# A helical minibinder for RNA polymerase subunit sigma-24

The surface this minibinder covers on RNA polymerase subunit sigma-24, from Micrococcales, is built from several helices and their adjoining loops. Leucines, valines and aromatic rings lie there among glutamates and arginines. The binder has 87 residues and three helices. Every structure and binding outcome described here is computed, and none comes from an experiment.

Target sequence: MELTRDEVVESLFREHYEGLLRLSYCLLGDRCSAEDVVKEAFCSLQSHWSTLRDRTAPLGYLRVSVLNLSRSRIRTLVRERSRPGWLEPSPPPDTSVSVVDRDEAHRLVEAVRALPRRQCEVIVCRYFLELSEAETASLLGLSTGSVKRHARRARATLLTTLEETR

Starting binder: SELVRRVFLLAAAMFIMFLADSPKRVLSEEEKEEIVRDFARHARRVIRFLMDGSDSDDDDSDEDLDEEALRHKRRAERAVRRYLDAR

The two are predicted to dock like this:
């Protein structure tokens, strides 16, 4: 029995929204922009549903859409010059009950966000979206060798930061 | 093992940050449990990557974590669960 468009889209939203949000957030660094991109990707899937019956799986469509929309939005943000505070990083949510843990969590997250864009993208794809090396390479338009290299460089940078105490 | 603590803290902070940008809806207890299991798997992959350099291990067993590392992992899992309960 074939599922309706709305049933498939609802299931994908439940199962994959957070992963897609992580991908967009990796690229944009802004929570609101990432949410808008993911919502737009789902709207695009609905609009092109009939085309998908002849092509790739819907999740693949969403991942590519999120990647492309995020990259396009970065270009727009750079062009438009931010109002004061628009591109400022948002503080992370409280992950502990202590002020020290909150400050430490913030510094650690900033270390990830400070990675070169490709390194950050690779980390998110590989370790938060759990994509294979080959899937990550295909999504980002990189060779598998490049994915390995970006991950190794990201690891070296993160270890240096995590070993420092301030 | 201060490094291990910081790795789990990082994993939790990143995970919660991405959850904070998701649509705010009421989650069932089953959904919360699934999200915490998802975090546990992600955290284990992150710890293996940063500590061992491994990037192709998809085993989600805690078998090779010592007791101190398991305490830090469980603390991180509780932080994620507390966030889900409060949102």
């Amino acid at each position: 029995m074939e599922l309706t468009r709305d049933e498939v889209v609802e299931s994908l939203f439940r199962e994959h929204y957070e992963g897609l949000l992580r991908l967009s957030y990796c690229l944009l660094g802004d929570r609101c922009s990432a949410e808008d991109v993911v919502k737009e990707a789902f709207c695009s899937l609905q609009s092109h549903w009939s085309t998908l019956r002849d092509r790739t799986a819907p999740l693949g469509y969403l991942r590519v859409s999120v990647l492309n929309l995020s990259r396009s939005r970065i270009r727009t943000l750079v062009r438009e010059r931010s109002r004061p505070g628009w591109l400022e990083p948002s503080p992370p949510p409280d992950t502990s009950v202590s002020v020290v843990d909150r400050d430490e969590a913030h510094r650690l997250v900033e270390a990830v966000r400070a990675l070169p864009r490709r390194q950050c993208e690779v980390i998110v794809c590989r370790y938060f979206l759990e994509l294979s090396e080959a899937e990550t390479a295909s999504l980002l338009g990189l060779s598998t060798g490049s994915v390995k290299r970006h991950a190794r460089r990201a690891r070296a940078t993160l270890l240096t930061t995590l070993e420092e105490t301030r | 093992s201060e490094l291990v603590r910081r790795v789990f803290l990082l994993a939790a902070a990143m995970f919660i940050m991405f959850l904070a940008d998701s649509p705010k809806r009421v989650l069932s207890e089953e959904e919360k449990e699934e999200i915490v299991r998802d975090f546990a798997r992600h955290a284990r992959r992150v710890i293996r990557f940063l500590m061992d350099g491994s990037d192709s291990d998809d085993d989600d067993s805690d078998e090779d974590l010592d007791e101190e590392a398991l305490r830090h992992k469980r603390r991180a899992e509780r932080a994620v669960r507390r966030y889900l309960d409060a949102r």

Each step makes one replacement in the current lead, the best binder so far, and is judged against it.

## Step 1: leucine 9 to histidine

Changing leucine 9 to histidine is predicted to be strongly deleterious. In the binder's first helix, Leu9 rests against target Glu104, Ala105 and Leu108. With histidine, the complex cannot be modelled reliably, perhaps because a polar ring suits this largely aliphatic patch poorly. Leucine stays.

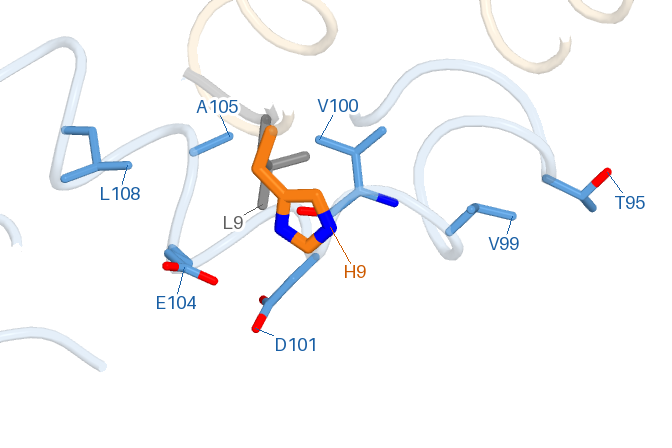
Leucine 9 (gray) to histidine (orange), with target residues including Glu104, Ala105 and Leu108 in blue. Dashes in these pictures mark polar contacts in a single prediction; the description keeps to bonds found in a majority of the models.

## Step 2: alanine 13 to phenylalanine

With alanine 13 changed to phenylalanine, the modelled interaction gets much weaker. Ala13, in the first helix, only grazes target Ala105 and Val109. The variant has no dependable placement on the target, which suggests there is too little room for a ring. Alanine is kept.

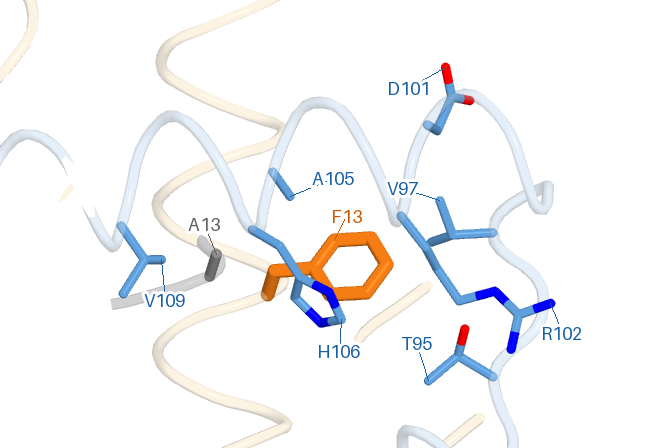
Alanine 13 to phenylalanine, near target Ala105, His106 and Val109.

## Step 3: isoleucine 16 to leucine

Isoleucine 16 to leucine is predicted to be neutral. This first-helix side chain exchanges packing against target Pro93 for a light touch on Thr95, so its exact branching seems unimportant. The current lead stands.

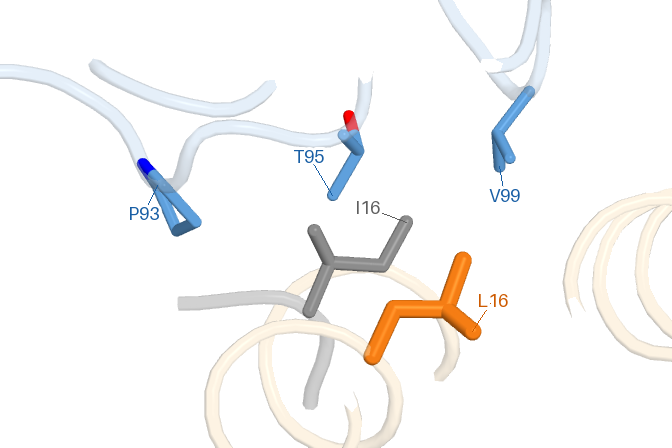
Isoleucine 16 to leucine, beside target Pro93, Thr95 and Val99.

## Step 4: aspartate 38 to arginine

Switching aspartate 38 to arginine leaves predicted binding about the same. Asp38, in the second helix, scarcely reaches target Arg22. Arginine brings a like charge near that residue, but solvent may screen the repulsion. Aspartate remains.

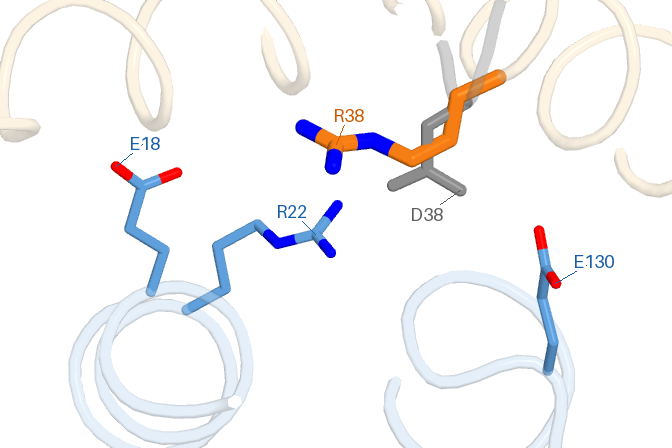
Aspartate 38 to arginine, with target Glu18, Arg22 and Glu130.

## Step 5: serine 22 to methionine

The serine 22 to methionine variant is predicted to bind worse and is set aside. In the loop after the first helix, Ser22 brushes target Glu18 and Leu21, whereas methionine brushes only Glu18. Elsewhere, binder Tyr83 gains packing against target Val97. These small changes do not explain the loss.

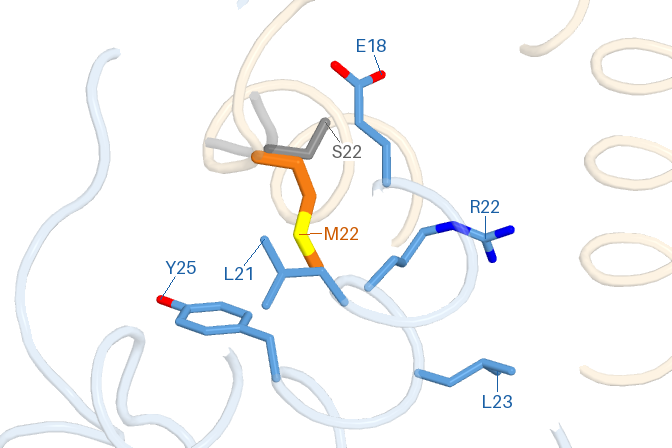
Serine 22 to methionine near target Glu18 and Leu21, with the old binder laid onto the new pose.

## Step 6: aspartate 21 to leucine

Aspartate 21 to leucine is predicted to be beneficial. At the end of the first helix, Asp21 lies against target Arg31 and forms a salt bridge with it. Leucine gives up the bridge but still meets Arg31, adds a backbone hydrogen bond to it, and reaches the target's own Leu21, Arg22 and Tyr25.

Covering this broader patch, including the hydrocarbon stems of the arginines, probably repays the lost charge pair. The variant becomes the current lead.

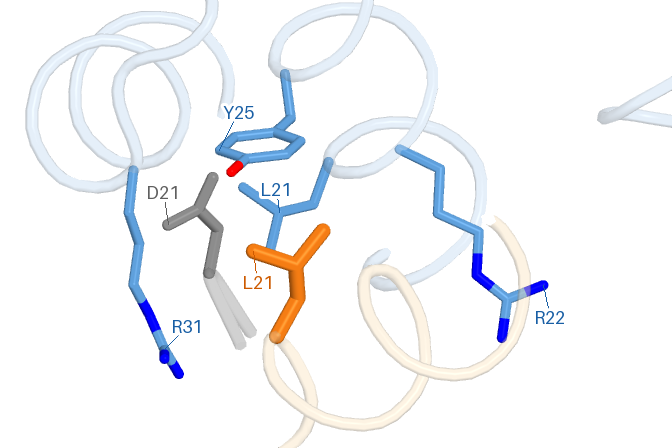
Aspartate 21 to leucine, among target Leu21, Arg22, Tyr25 and Arg31.

## Step 7: valine 46 to tyrosine

Changing valine 46 to tyrosine weakens the modelled interaction. From the second helix, Val46 makes only glancing contact with target Tyr127 and Phe128, while tyrosine presses against both. More contact need not help: the large ring may crowd its surroundings or bury its hydroxyl without a partner. Valine is retained.

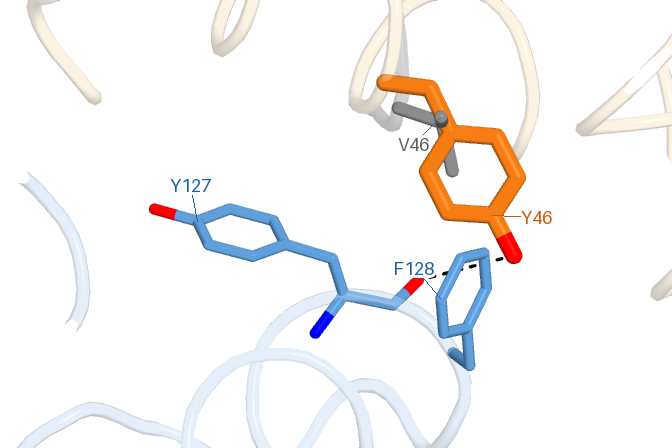
Valine 46 to tyrosine, next to target Tyr127 and Phe128.

## Step 8: aspartate 55 to glutamate

Aspartate 55 to glutamate makes no clear difference to predicted binding and is not adopted. In the current lead, this loop residue forms a salt bridge with target Arg126. Glutamate has a backbone hydrogen bond to Arg126 instead, and both acids sit near the like charge of target Glu133. The exchange appears roughly even.

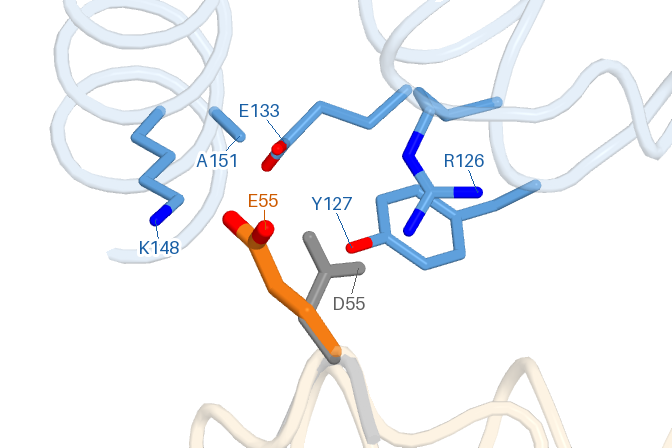
Aspartate 55 to glutamate, with target Arg126, Tyr127 and Glu133.

## Step 9: leucine 65 to phenylalanine

The prediction for leucine 65 to phenylalanine is neutral. Neither side chain makes lasting contact with the target from this loop, which probably accounts for the tolerance, although a few contacts shift elsewhere. The current lead is unchanged.

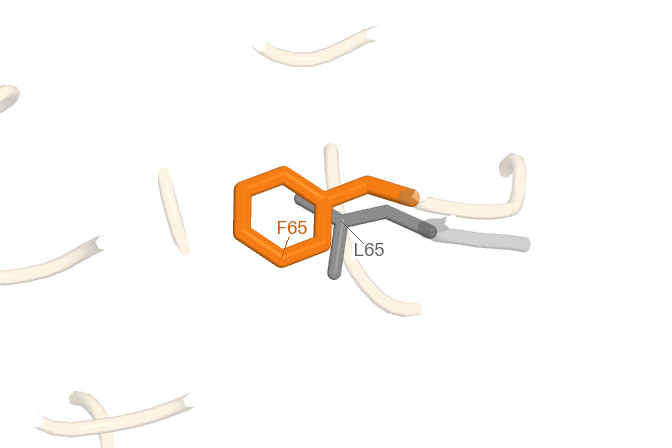
Leucine 65 to phenylalanine, with no target residue close enough to draw.

## Step 10: arginine 6 to glutamate

After changing arginine 6 to glutamate, the design is predicted to bind far worse. Arg6, in the first helix, forms a salt bridge with target Glu104 and lies along Leu162 and Thr165, hydrogen-bonding to their backbone. Glutamate pairs with target Arg166 instead, and binder Leu3 loses its packing against target Leu159 and Leu162.

A carboxylate cannot donate arginine's hydrogen bonds, and new contacts farther along the helix apparently fail to compensate. Arginine stays.

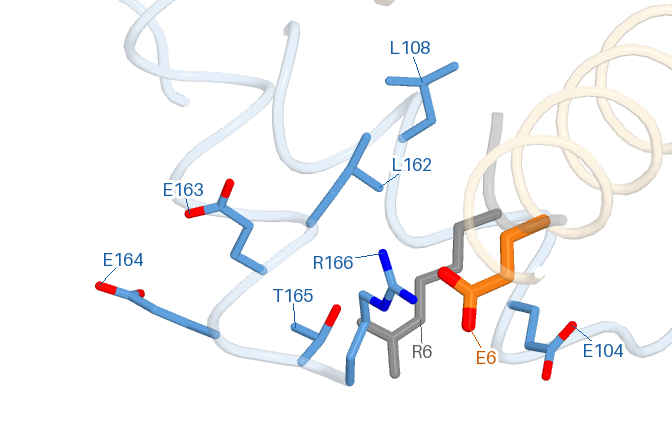
Arginine 6 to glutamate, near target Glu104, Leu162, Thr165 and Arg166.

## Step 11: leucine 9 to lysine

Leucine 9 to lysine is predicted to be deleterious and is dropped. In the current lead, Leu9 nestles among target Val100, Glu104, Ala105 and Leu108. Lysine trades this packing for salt bridges with target Asp101 and Glu104. Together with the histidine result, this suggests that nonpolar fit matters more here than polar pairing.

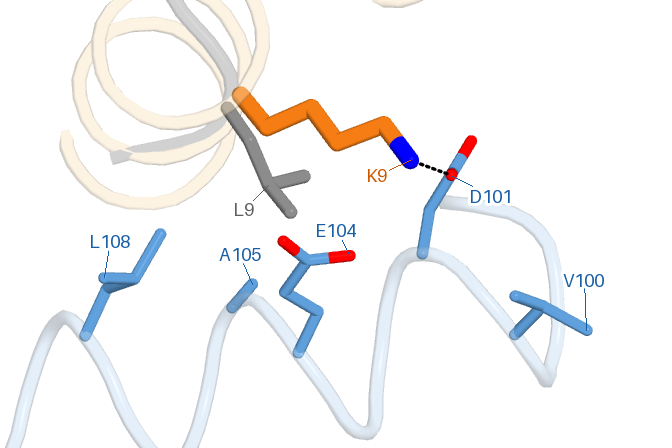
Leucine 9 to lysine, with target Asp101, Glu104, Ala105 and Leu108.

## Step 12: tyrosine 83 to asparagine

Tyrosine 83 to asparagine makes the modelled interaction much weaker. Tyr83, in the third helix, only skims target Val97. Asparagine has no persistent target contact, the binder shifts position, and its Leu3 loses contact with target Glu163. So faint an original contact hardly explains the penalty, and the ring may instead support the binder's own fold. Tyrosine is kept.

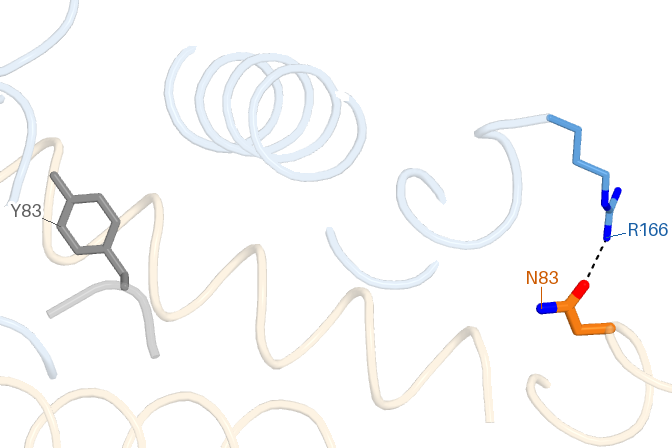
Tyrosine 83 to asparagine, with target Arg166 and the old binder laid onto the new pose.

## Step 13: phenylalanine 18 to lysine

Changing phenylalanine 18 to lysine is predicted to be neutral. Phe18, in the first helix, sits against target Arg22, Cys26 and Phe128. Lysine loses Cys26 but keeps the other two, adding a backbone hydrogen bond to Arg22 and a salt bridge with target Glu130. Its long stem and charged tip seem to offset the lost packing. The replacement is not carried forward.

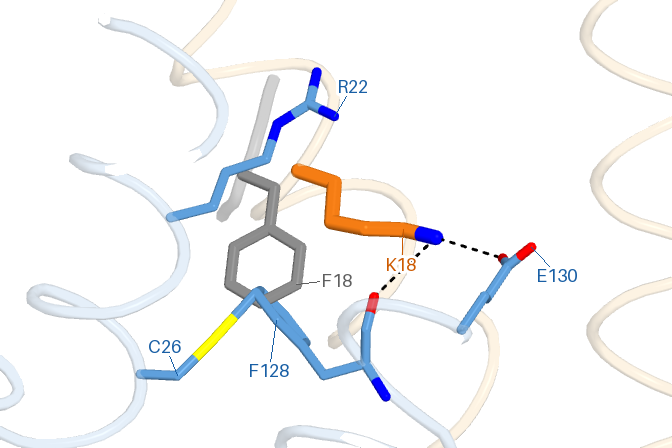
Phenylalanine 18 to lysine, among target Arg22, Cys26, Phe128 and Glu130.

## Step 14: methionine 17 to proline

The methionine 17 to proline variant is predicted to bind worse. Met17 spans target Tyr25 and Val109, while proline meets target Pro93 instead. Proline also lacks the backbone amide hydrogen that helices rely on, so it may strain the first helix. Methionine remains.

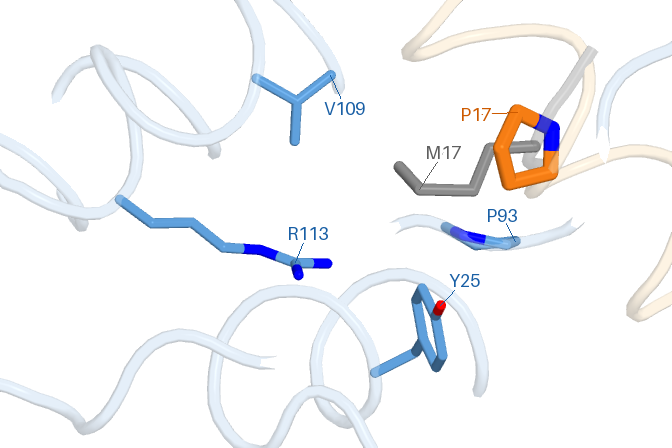
Methionine 17 to proline, near target Tyr25, Pro93 and Val109.

## Step 15: leucine 10 to tryptophan

With leucine 10 changed to tryptophan, the modelled interaction gets weaker. Leu10, in the first helix, fits against target Leu108, Val109 and Val112. Tryptophan leaves both valines, hydrogen-bonds to target Glu104 and contacts Leu108, Leu162 and Thr165. Binder Leu3 also loses target Leu159 and Glu163. The indole is probably too large for leucine's site, and leucine stays.

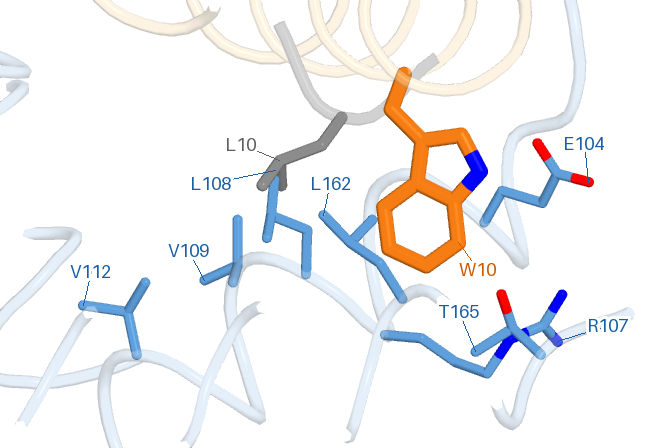
Leucine 10 to tryptophan, with target Glu104, Leu108, Val109, Val112 and Leu162.

## Step 16: aspartate 55 to tyrosine

Aspartate 55 to tyrosine leaves the modelled interaction essentially unchanged. The loop loses its salt bridge with target Arg126, but escapes the like charge of target Glu133 and gains packing against Tyr127. As with glutamate, gains and losses seem to cancel. Aspartate is retained.

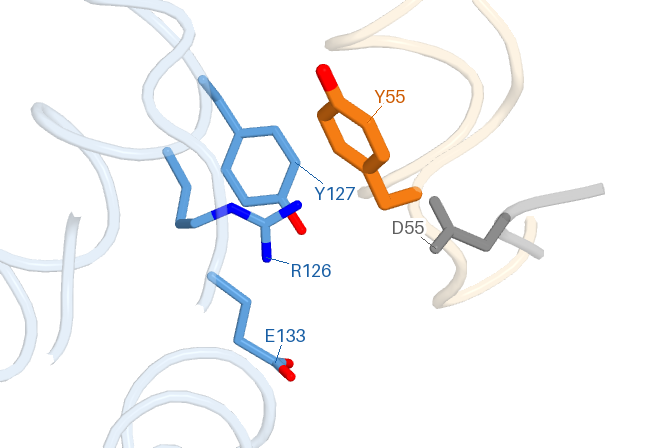
Aspartate 55 to tyrosine, beside target Arg126, Tyr127 and Glu133.

## Step 17: aspartate 52 to leucine

The aspartate 52 to leucine variant is predicted to bind better and becomes the current lead. Near the end of the second helix, both side chains make only marginal contact with target Arg155, so the contacts do not explain the gain. One possibility is that leucine, a better helix former, steadies the segment carrying binder Phe49 and Leu50.

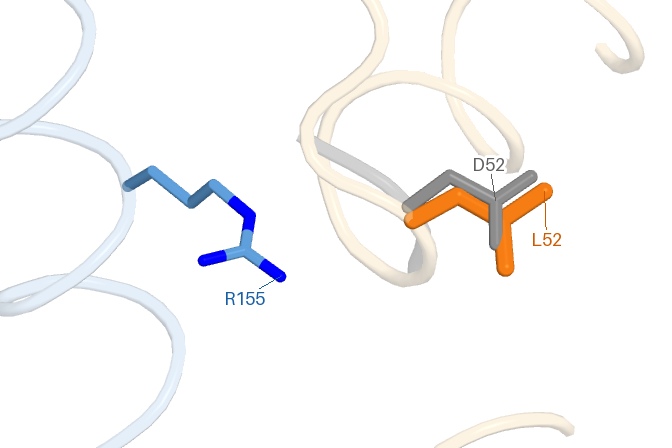
Aspartate 52 to leucine, near target Arg155.

## The resulting design

The best design overall carries aspartate 21 to leucine and aspartate 52 to leucine. It is predicted to bind far better than the starting binder, and its interface is modelled with confidence.

Final binder: SELVRRVFLLAAAMFIMFLALSPKRVLSEEEKEEIVRDFARHARRVIRFLMLGSDSDDDDSDEDLDEEALRHKRRAERAVRRYLDAR

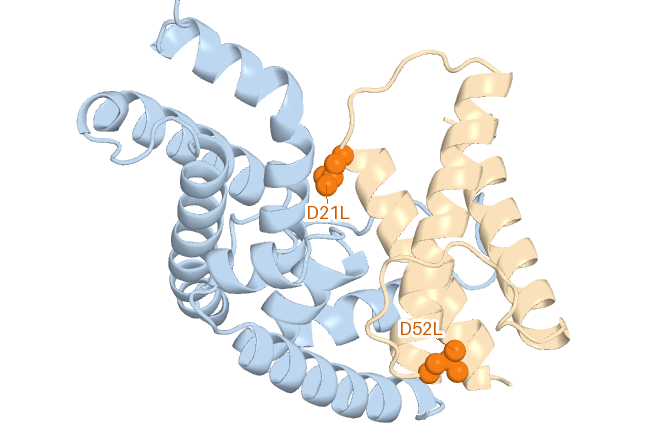
The final complex, with the target pale blue, the binder pale orange and the side chains that differ from the start as orange spheres.

## What this target wants from a binder

The predictions favor a closely fitted, largely nonpolar face on the binder's first helix. Leu9, Leu10 and a small Ala13 meet the target helix running through Ala105, Leu108 and Val109, while Met17 and an aliphatic residue at binder position 21 cover the area around target Tyr25. Binder position 6 favors arginine, which reaches both target Glu104 and the backbone near Leu162.

In the second helix, the models prefer valine to tyrosine at position 46 and leucine to aspartate at position 52. Binder Phe49 and Leu50 lie against target Arg155, and binder Arg41 and His42 pair with target Glu130, although no step tests these four. In the third helix, Tyr83 is favored despite little direct contact. Binder positions 16, 18, 38, 55 and 65 tolerate the replacements tried.

The predictions argue against bulky rings at binder positions 10, 13 and 46, polar or charged side chains at 9, an acid at 6, proline at 17, methionine at 22 and asparagine at 83. They give no general reward for an added salt bridge or contact, especially when it displaces existing packing.